Recognition of a Bacteroidota response regulator by a nanobody

The target is a two-component system response regulator from Bacteroidota, possibly a single domain of it: MEILVIDDKQSLSELVAQFLGQSYQVTTKENGLEALTWLQKGNLPDLIITDLEMPEMDGFVFIEKVKGSGLFSDIPIIVLSCRESSADRIKCLKLGAQDYMVKPFNPEELLIRVDKLIMQ

The starting binder is a 119-residue nanobody: QVQLQESGGGLVQAGGSLRLSCAASGFTGSIPIMGWYRQAPGKEREFVAAIFGDGTIFYADSVKGRFTISRDNAKNTVYLQMNSLKPEDTAVYYCAALLESGGELDEYWGQGTQVTVSS

A model of the two together, with the target as the first chain:
């Protein structure tokens, strides 16, 4: 089972990858463009964790492109963001994200949410 | 304005111990995540250990049982006690902190401290 983690904060992406890497194969990318390129090369993760504020391609655009694709739209997406507003949460859910967590987060809670989505 | 200062690196023989410190200054409020990362010559940086604001601690598998992270909230300082050091632990060790600023987490890195473990 493979997870794609997208966050431009390298300390955070490295921490998340190490924590989830105890249970899953983890690939990290620094922005939505690198992540989308990776998917287009034929890599299909079982779940995506994405930030919203990233250079090159932000998380809103990334979610929209993935969920609008016939190849990738079934891959569940968890948003992991410091944005706390209901408007941002609603926007992500309407774009097709399955879950939304606010930073800072508890790694054990993140794993529980990942497990639930991968096992469905 | 935010500054992270590592100290405590040096040369040590295999089996020895070192204690690293990272003092954070120039901010207001708490630091939700602080951690240690390392980069060996010719390799990519890797995660070592982190401590969260709620006291949750996480270690890389390669250091579990040998390294201990702790924090002094009064001094905004995080420590890494490194025991049973191996030549493979040779690296520049960096402190990193994530602070909330304006609805974002901002990432800050220290300048690094060299740890060299001789056989």
């Amino acid at each position: 089972m493979e997870i794609l983690v997208i966050d431009d904060k390298q300390s955070l992406s490295e921490l998340v990858a190490q924590f989830l890497g105890q249970s899953y194969q983890v690939t990290t990318k620094e922005n939505g463009l690198e992540a989308l390129t990776w998917l287009q090369k034929g890599n299909l993760p079982d779940l995506i964790i994405t930030d919203l504020e990233m250079p090159e391609m932000d998380g809103f655009v990334f979610i929209e492109k993935v969920k609008g694709s016939g190849l990738f739209s079934d891959i569940p997406i968890i948003v992991l963001s410091c944005r706390e507003s209901s408007a941002d949460r609603i926007k992500c859910l309407k774009l097709g994200a399955q879950d939304y967590m606010v930073k800072p987060f508890n790694p054990e809670e993140l794993l529980i949410r990942v497990d639930k989505l991968i096992m469905q | 304005q935010v500054q992270l200062q590592e100290s405590g690196g040096g040369l040590v023989q295999a089996g020895g111990s070192l204690r690293l410190s990272c003092a954070a200054s120039g901010f207001t409020g708490s630091i939700p995540i602080m951690g240690w990362y390392r980069q060996a010559p010719g390799k990519e940086r890797e995660f070592v250990a982190a401590i969260f604001g709620d006291g949750t601690i996480f270690y890389a598998d390669s250091v579990k049982g040998r390294f201990t992270i702790s924090r002094d909230n009064a001094k905004n300082t995080v420590y890494l006690q490194m025991n049973s050091l191996k030549p493979e632990d040779t690296a520049v060790y960096y402190c990193a902190a994530l602070l909330e600023s304006g609805g974002e987490l901002d990432e800050y890195w220290g300048q690094g401290t060299q740890v060299t473990v001789s056989s």

The site combines a helical stretch of the target, from Gln10 to Gln22, with nearby loops that carry acidic residues, Lys9, Lys103 and Pro104. The nanobody sets its framework and CDR2 against the helix and CDR1 against target Pro104, while CDR3 spans the start of the helix and the charged loops. Numbering is sequential along each chain and follows no antibody scheme, and edited residues always belong to the binder. All structures are computer models, and all effects on binding are predicted from them rather than measured.

The first variant changes Leu105 to Thr and Glu107 to Val. The leucine rests on target Lys103, and the glutamate hydrogen-bonds to target Ser11 and the backbone of Gln10. With these edits, predicted binding is greatly reduced. No reliable pose emerges, perhaps because the valine side chain cannot accept hydrogen bonds from the start of the helix.

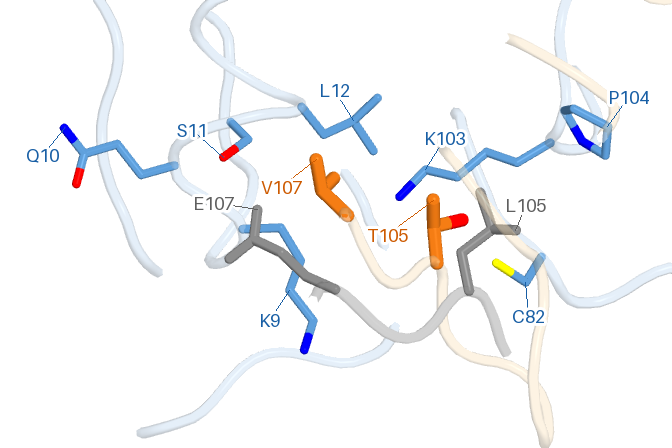
Leu105 to Thr and Glu107 to Val near target Ser11 and Lys103, with old side chains gray, new ones orange and target residues blue. These views use one predicted model apiece and draw its polar contacts as dashes; the description keeps to bonds found in a majority of the models.

The next variant changes Phe52 to Pro and Gly103 to Tyr. The phenylalanine lies against target Leu15 and Pro107, while the glycine grazes target Cys82. The pair is predicted to be strongly affinity-reducing. The model cannot place the binder with confidence, and either the lost aromatic packing or the added bulk in CDR3 could be responsible.

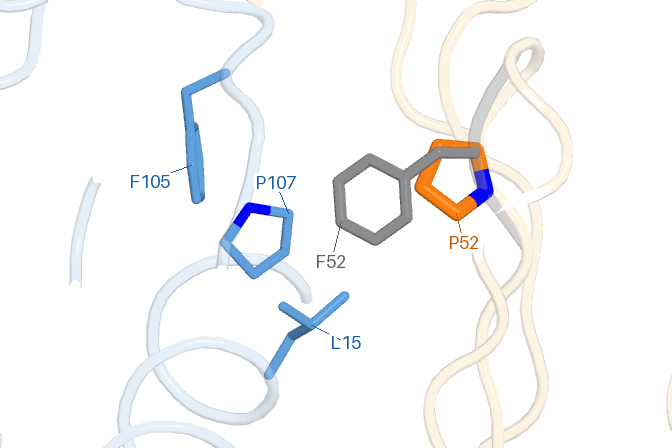
Phe52 to Pro, laid onto the earlier pose, beside target Leu15, Phe105 and Pro107.

Another variant combines Pro32 to Val, Phe52 to Leu, Leu98 to Met and Gly103 to Tyr. Besides revisiting those two positions, it alters the proline touching target Pro104 and the leucine touching target Leu12. Computed affinity falls far below that of the running best, still the starting design. The pose is uncertain, and no single edit can be blamed.

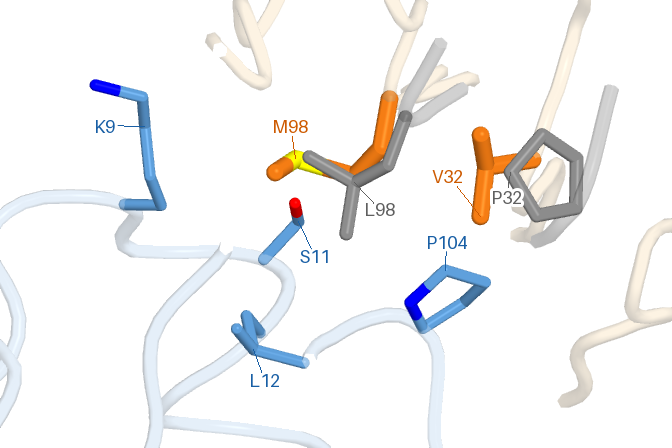
Leu98 to Met and Pro32 to Val near target Leu12 and Pro104.

Leu98 to Pro and Glu104 to His replace the leucine on target Leu12 and a glutamate lying against the like-charged target Glu53. Calculations indicate that the edits strongly disfavor complex formation. There is no dependable pose to inspect, but proline may distort CDR3 enough to outweigh any relief of repulsion.

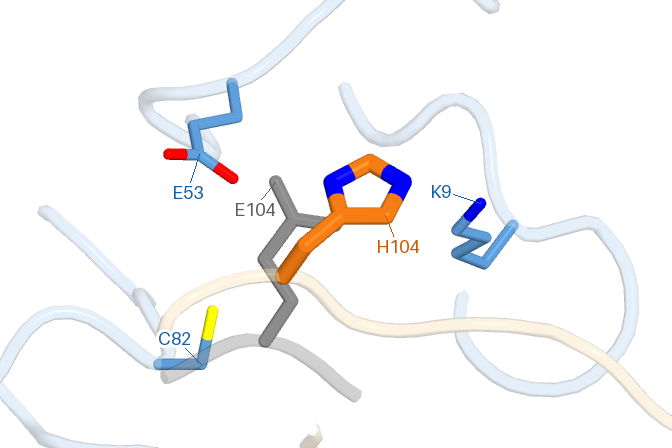
Glu104 to His beside target Lys9, Glu53 and Cys82.

Pro32 to Gln comes with Glu100 to Arg. The proline sits on target Pro104, and the glutamate lies close to target Glu84. The predicted outcome is a more stable complex, and this variant becomes the running best. Gln32 keeps the proline's contact, Arg100 hydrogen-bonds to the backbone of target Lys103, and binder Phe58 gains contact with target Leu15. Exchanging an acid for a base near an acidic loop plausibly helps, although the edits are not separated.

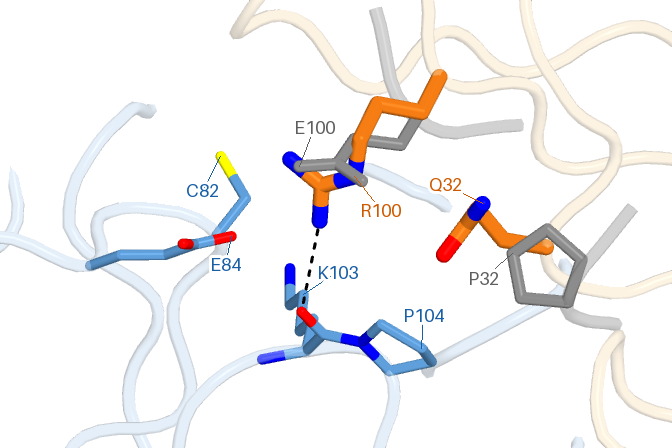
Glu100 to Arg and Pro32 to Gln near target Glu84, Lys103 and Pro104.

Met34 to Val and Leu99 to Val alter residues with no lasting hold on the target. With both applied, modelled binding is enhanced, and they are carried forward. Neither valine makes a steady contact, so the interface does not explain the gain.

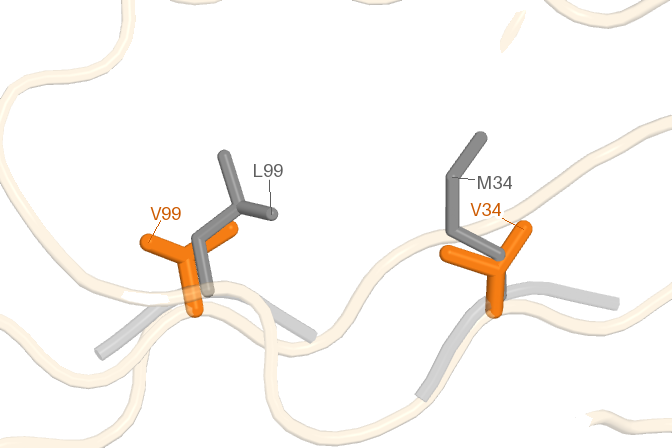
Met34 to Val and Leu99 to Val, with no target residue near enough to draw.

Thr56 to Asn and Leu98 to Asp change a threonine that brushes target Asn106 and Pro107, and a leucine now touching target Lys9 and Leu12. The prediction classes the pair as affinity-reducing. Asn56 only grazes target Asn106, while Asp98 stays on target Leu12 and hydrogen-bonds to Ser11. That bond may not repay the cost of stripping water from a carboxylate beside a nonpolar side chain.

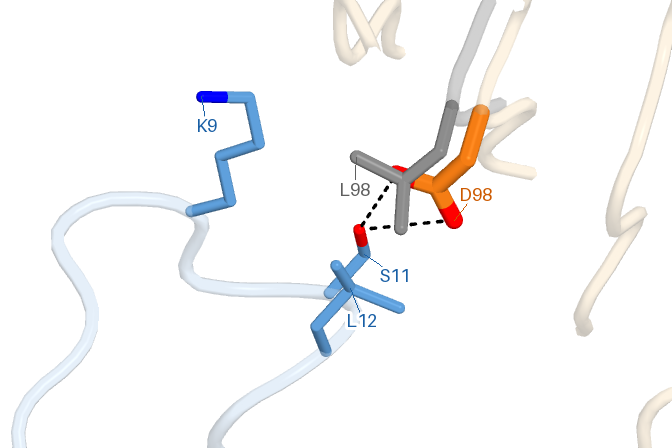
Leu98 to Asp beside target Lys9, Ser11 and Leu12.

Phe52 to Val and Phe58 to Arg replace rings that together cover target Leu15, Gln18, Phe19 and Pro107. Predicted affinity drops sharply relative to the running best. No convincing pose is found, and a small residue and a charged one are probably poor cover for this largely hydrophobic patch.

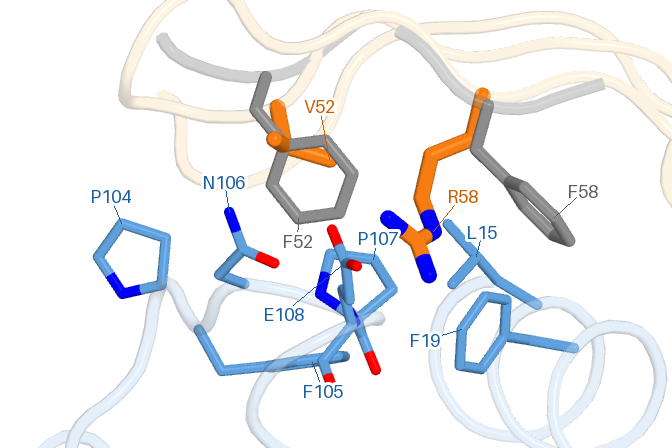
Phe52 to Val and Phe58 to Arg, laid onto the earlier pose, near target Leu15, Phe19 and Pro107.

A CDR3 variant brings Leu98 to Tyr, Glu104 to Arg, Leu105 to Glu and Asp106 to Tyr. Leu98 touches target Lys9 and Leu12, Leu105 touches target Cys82 and Lys103, and the other two hardly reach the surface. Calculations indicate that the set favors complex formation, making it the running best. Tyr98 spans target Leu12 and Lys103, and Glu105 forms a salt bridge with that lysine, despite lying near target Asp7, Asp8 and Asp51. Arg104 and Tyr106 remain peripheral, while binder Ile33 and Arg100 settle against target Pro104 and Glu84, respectively. Fuller engagement of the lysine is a likely benefit, but the credit belongs to the whole set.

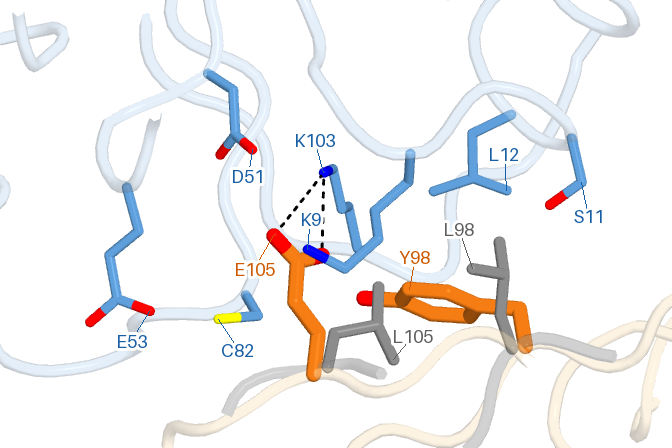
Leu105 to Glu and Leu98 to Tyr near target Leu12, Asp51 and Lys103.

Ile33 to Gly and Arg100 to Ser come next. The isoleucine rests on target Pro104, while the arginine now pairs with target Glu84 and hydrogen-bonds to the backbone of target Cys82 and Lys103. The computed outcome is a much less stable complex. Both replacements only skim the target, and binder Arg45 loses its salt bridge to target Glu14. New CDR1 contacts with target Pro104 and Phe105 apparently cannot compensate.

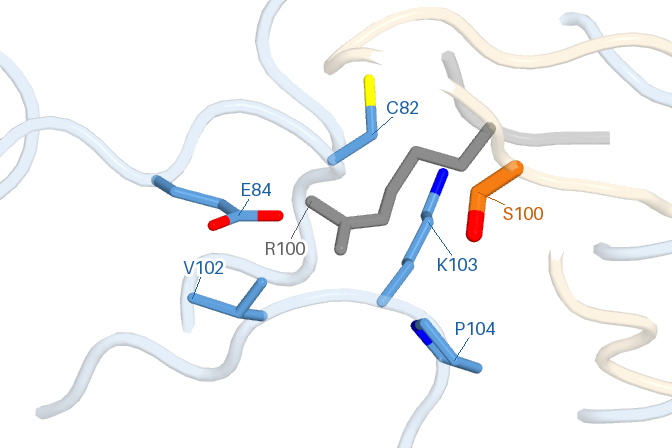
Arg100 to Ser beside target Cys82, Glu84 and Lys103.

Ala50 to Tyr and Glu105 to Met alter an alanine just within reach of target Leu15 and the glutamate paired with target Lys103. With these edits, binding is expected to be far weaker. The binder finds no reliable placement, which could reflect crowding by the tyrosine, loss of the salt bridge, or both.

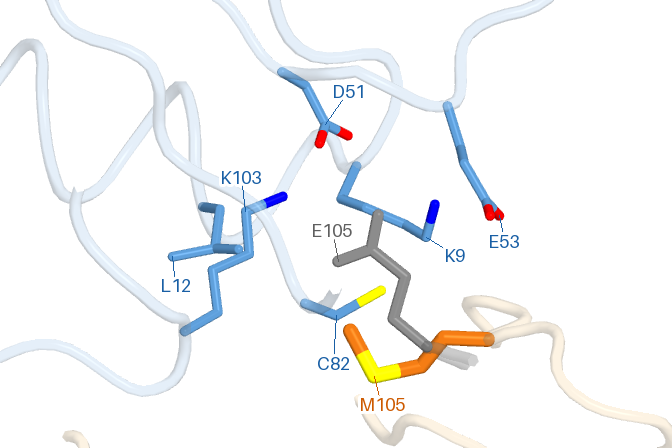
Glu105 to Met near target Lys9, Asp51 and Lys103.

Ile33 to Val, Arg100 to Val, Glu105 to Ser and Glu107 to Arg change the partners of target Pro104, Glu84, Lys103 and Ser11, respectively. The combination is predicted to be severely affinity-reducing. Its pose is unresolved, plausibly because so much polar pairing is removed at once.

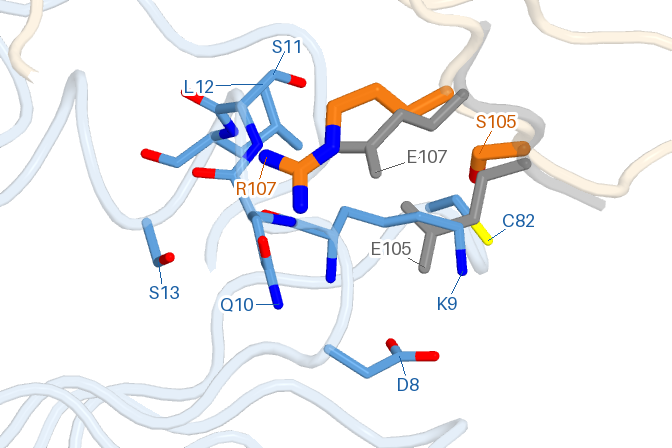
Glu105 to Ser and Glu107 to Arg, laid onto the earlier pose, near target Lys9, Gln10 and Ser11.

Tyr98 to Leu and Arg100 to Thr replace the ring on target Leu12 and Lys103 and the arginine paired with target Glu84. Modelled affinity decreases relative to the running best. Leu98 returns to target Lys9 and Leu12, while Thr100 merely brushes target Cys82. Losing the arginine's salt bridge and hydrogen bonds probably contributes.

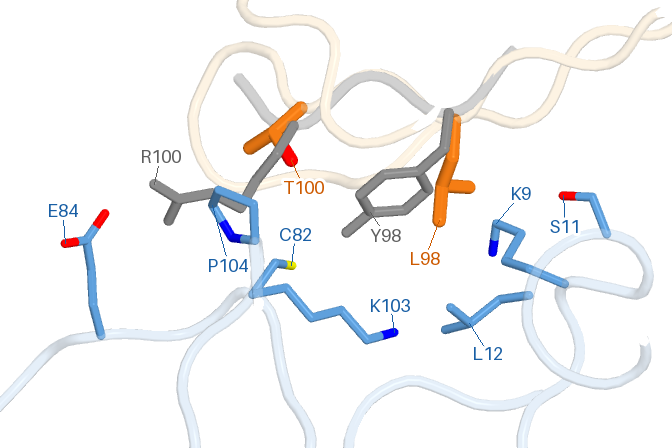
Arg100 to Thr and Tyr98 to Leu near target Leu12, Cys82, Glu84 and Lys103.

Tyr98 to Arg and Glu107 to Val replace the same ring and the glutamate bonded to target Gln10 and Ser11. Calculations indicate that the pair heavily disfavors complex formation. No trustworthy pose results. Valine again lacks hydrogen-bond acceptors in its side chain, and arginine may be repelled by the target's lysines.

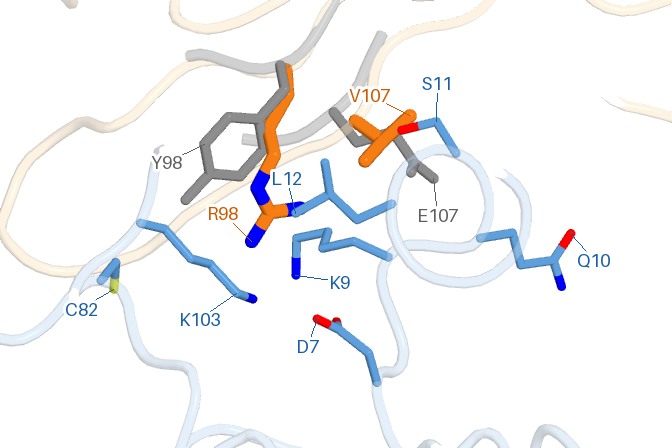
Tyr98 to Arg and Glu107 to Val, laid onto the earlier pose, near target Lys9, Ser11 and Lys103.

Phe52 to Leu and Glu107 to Leu alter the ring now resting on target Leu15, Phe105 and Pro107, and the glutamate at the start of the helix. The predicted outcome is a greatly destabilized complex. The pose is uncertain, but leucine probably reproduces neither the broad aromatic face nor the hydrogen bonds.

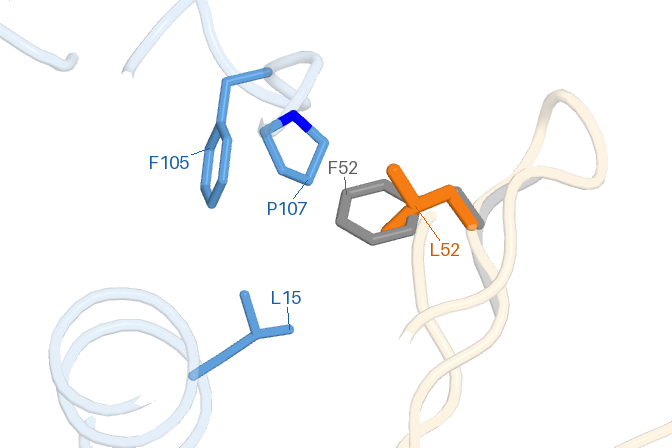
Phe52 to Leu, laid onto the earlier pose, beside target Leu15, Phe105 and Pro107.

Ile33 to Leu and Tyr106 to His change the isoleucine on target Pro104 and a tyrosine grazing target Lys9. With both applied, computed binding is reduced. His106 stays peripheral, but Leu33 shifts onto target Leu15, which binder Phe52 leaves. Different branching may be enough to disturb the neighboring packing.

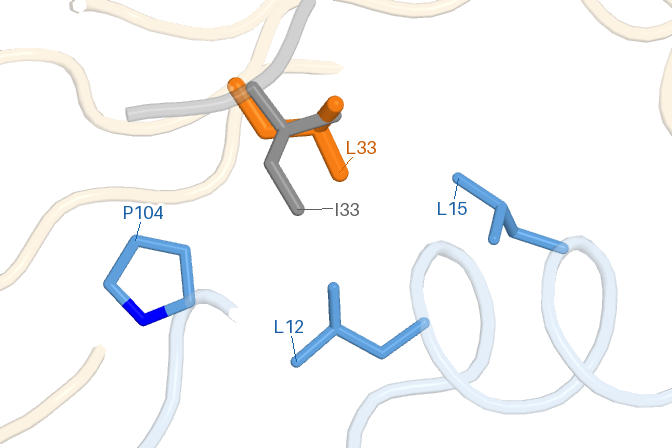
Ile33 to Leu near target Leu12, Leu15 and Pro104.

Ile33 to Val, Phe58 to Leu, Arg100 to Phe and Tyr106 to Ser alter residues facing target Pro104, Phe19, Glu84 and Lys9, respectively. The prediction classes the set as strongly affinity-reducing. Val33 and Ser106 hardly reach the target, Leu58 covers target Leu15 and Phe19, and Phe100 rests on target Cys82. The lost salt bridge and thinner packing are plausible causes.

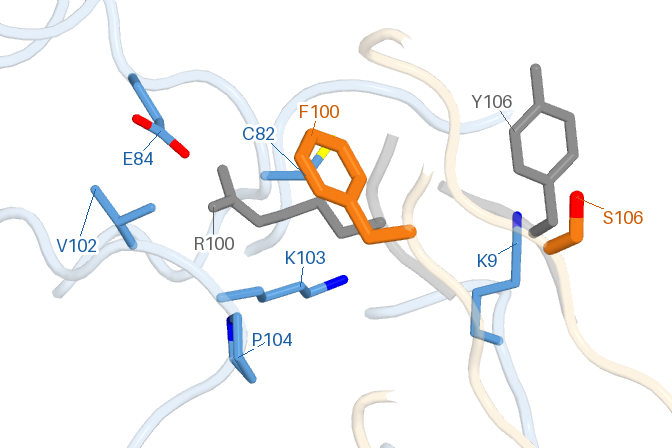
Arg100 to Phe and Tyr106 to Ser near target Lys9, Cys82 and Glu84.

Phe58 to Leu, Tyr98 to Ile, Arg100 to Thr and Glu105 to Asp change the partners of target Phe19, Leu12, Glu84 and Lys103, respectively. Predicted affinity is below that of the running best. Asp105 keeps its salt bridge and Ile98 stays on target Leu12, but Leu58 gives up target Gln18 and Gln22, and Thr100 touches only target Cys82. The shorter side chains seem to preserve only part of the interface.

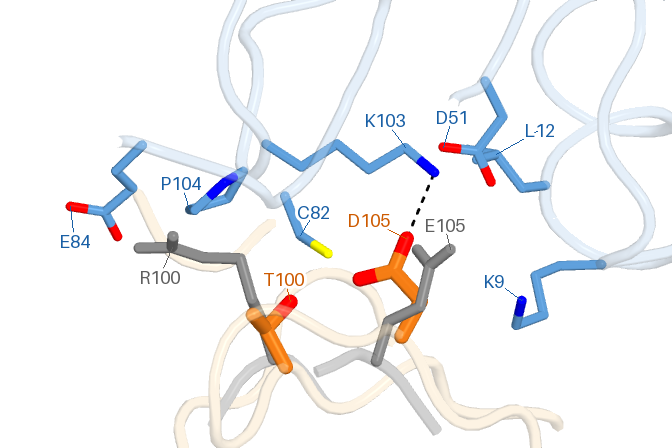
Glu105 to Asp and Arg100 to Thr near target Lys9, Glu84 and Lys103.

The overall best carries Gln32, Val34, Tyr98, Val99, Arg100, Arg104, Glu105 and Tyr106, and is predicted to bind far better than the start, with a confidently modelled interface: QVQLQESGGGLVQAGGSLRLSCAASGFTGSIQIVGWYRQAPGKEREFVAAIFGDGTIFYADSVKGRFTISRDNAKNTVYLQMNSLKPEDTAVYYCAAYVRSGGREYEYWGQGTQVTVSS

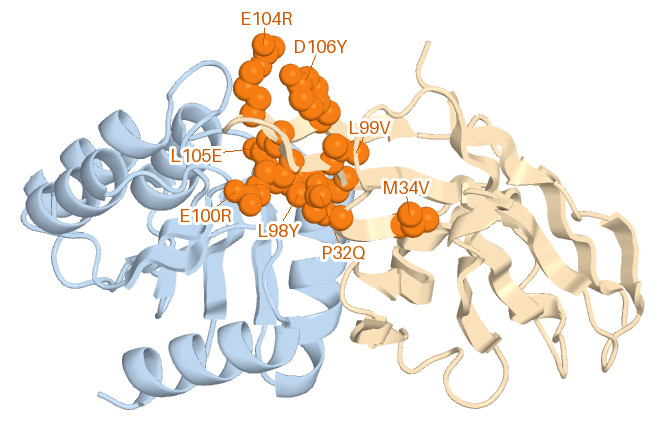
The final complex, with the target pale blue, the binder pale orange and side chains that differ from the start as orange spheres.

The predictions favor aromatic cover for the target's hydrophobic patch around Leu15, Phe19 and Pro107, supplied by binder Phe52 and Phe58. Binder Ile33 fits against target Pro104, and a large uncharged residue such as Tyr98 suits target Leu12. Around these, they favor binder Glu107 accepting hydrogen bonds at the start of the helix, Arg100 reaching target Glu84, and an acid at binder position 105 pairing with target Lys103. Framework Tyr37, Arg45, Phe47 and Trp109 also line the helix, though no variant tests them. Since all edits come in groups, these assignments are inferences. The predictions disfavor shrinking the CDR2 rings, removing the carboxylate at binder position 107, shortening Arg100, and placing a charge or proline at binder position 98.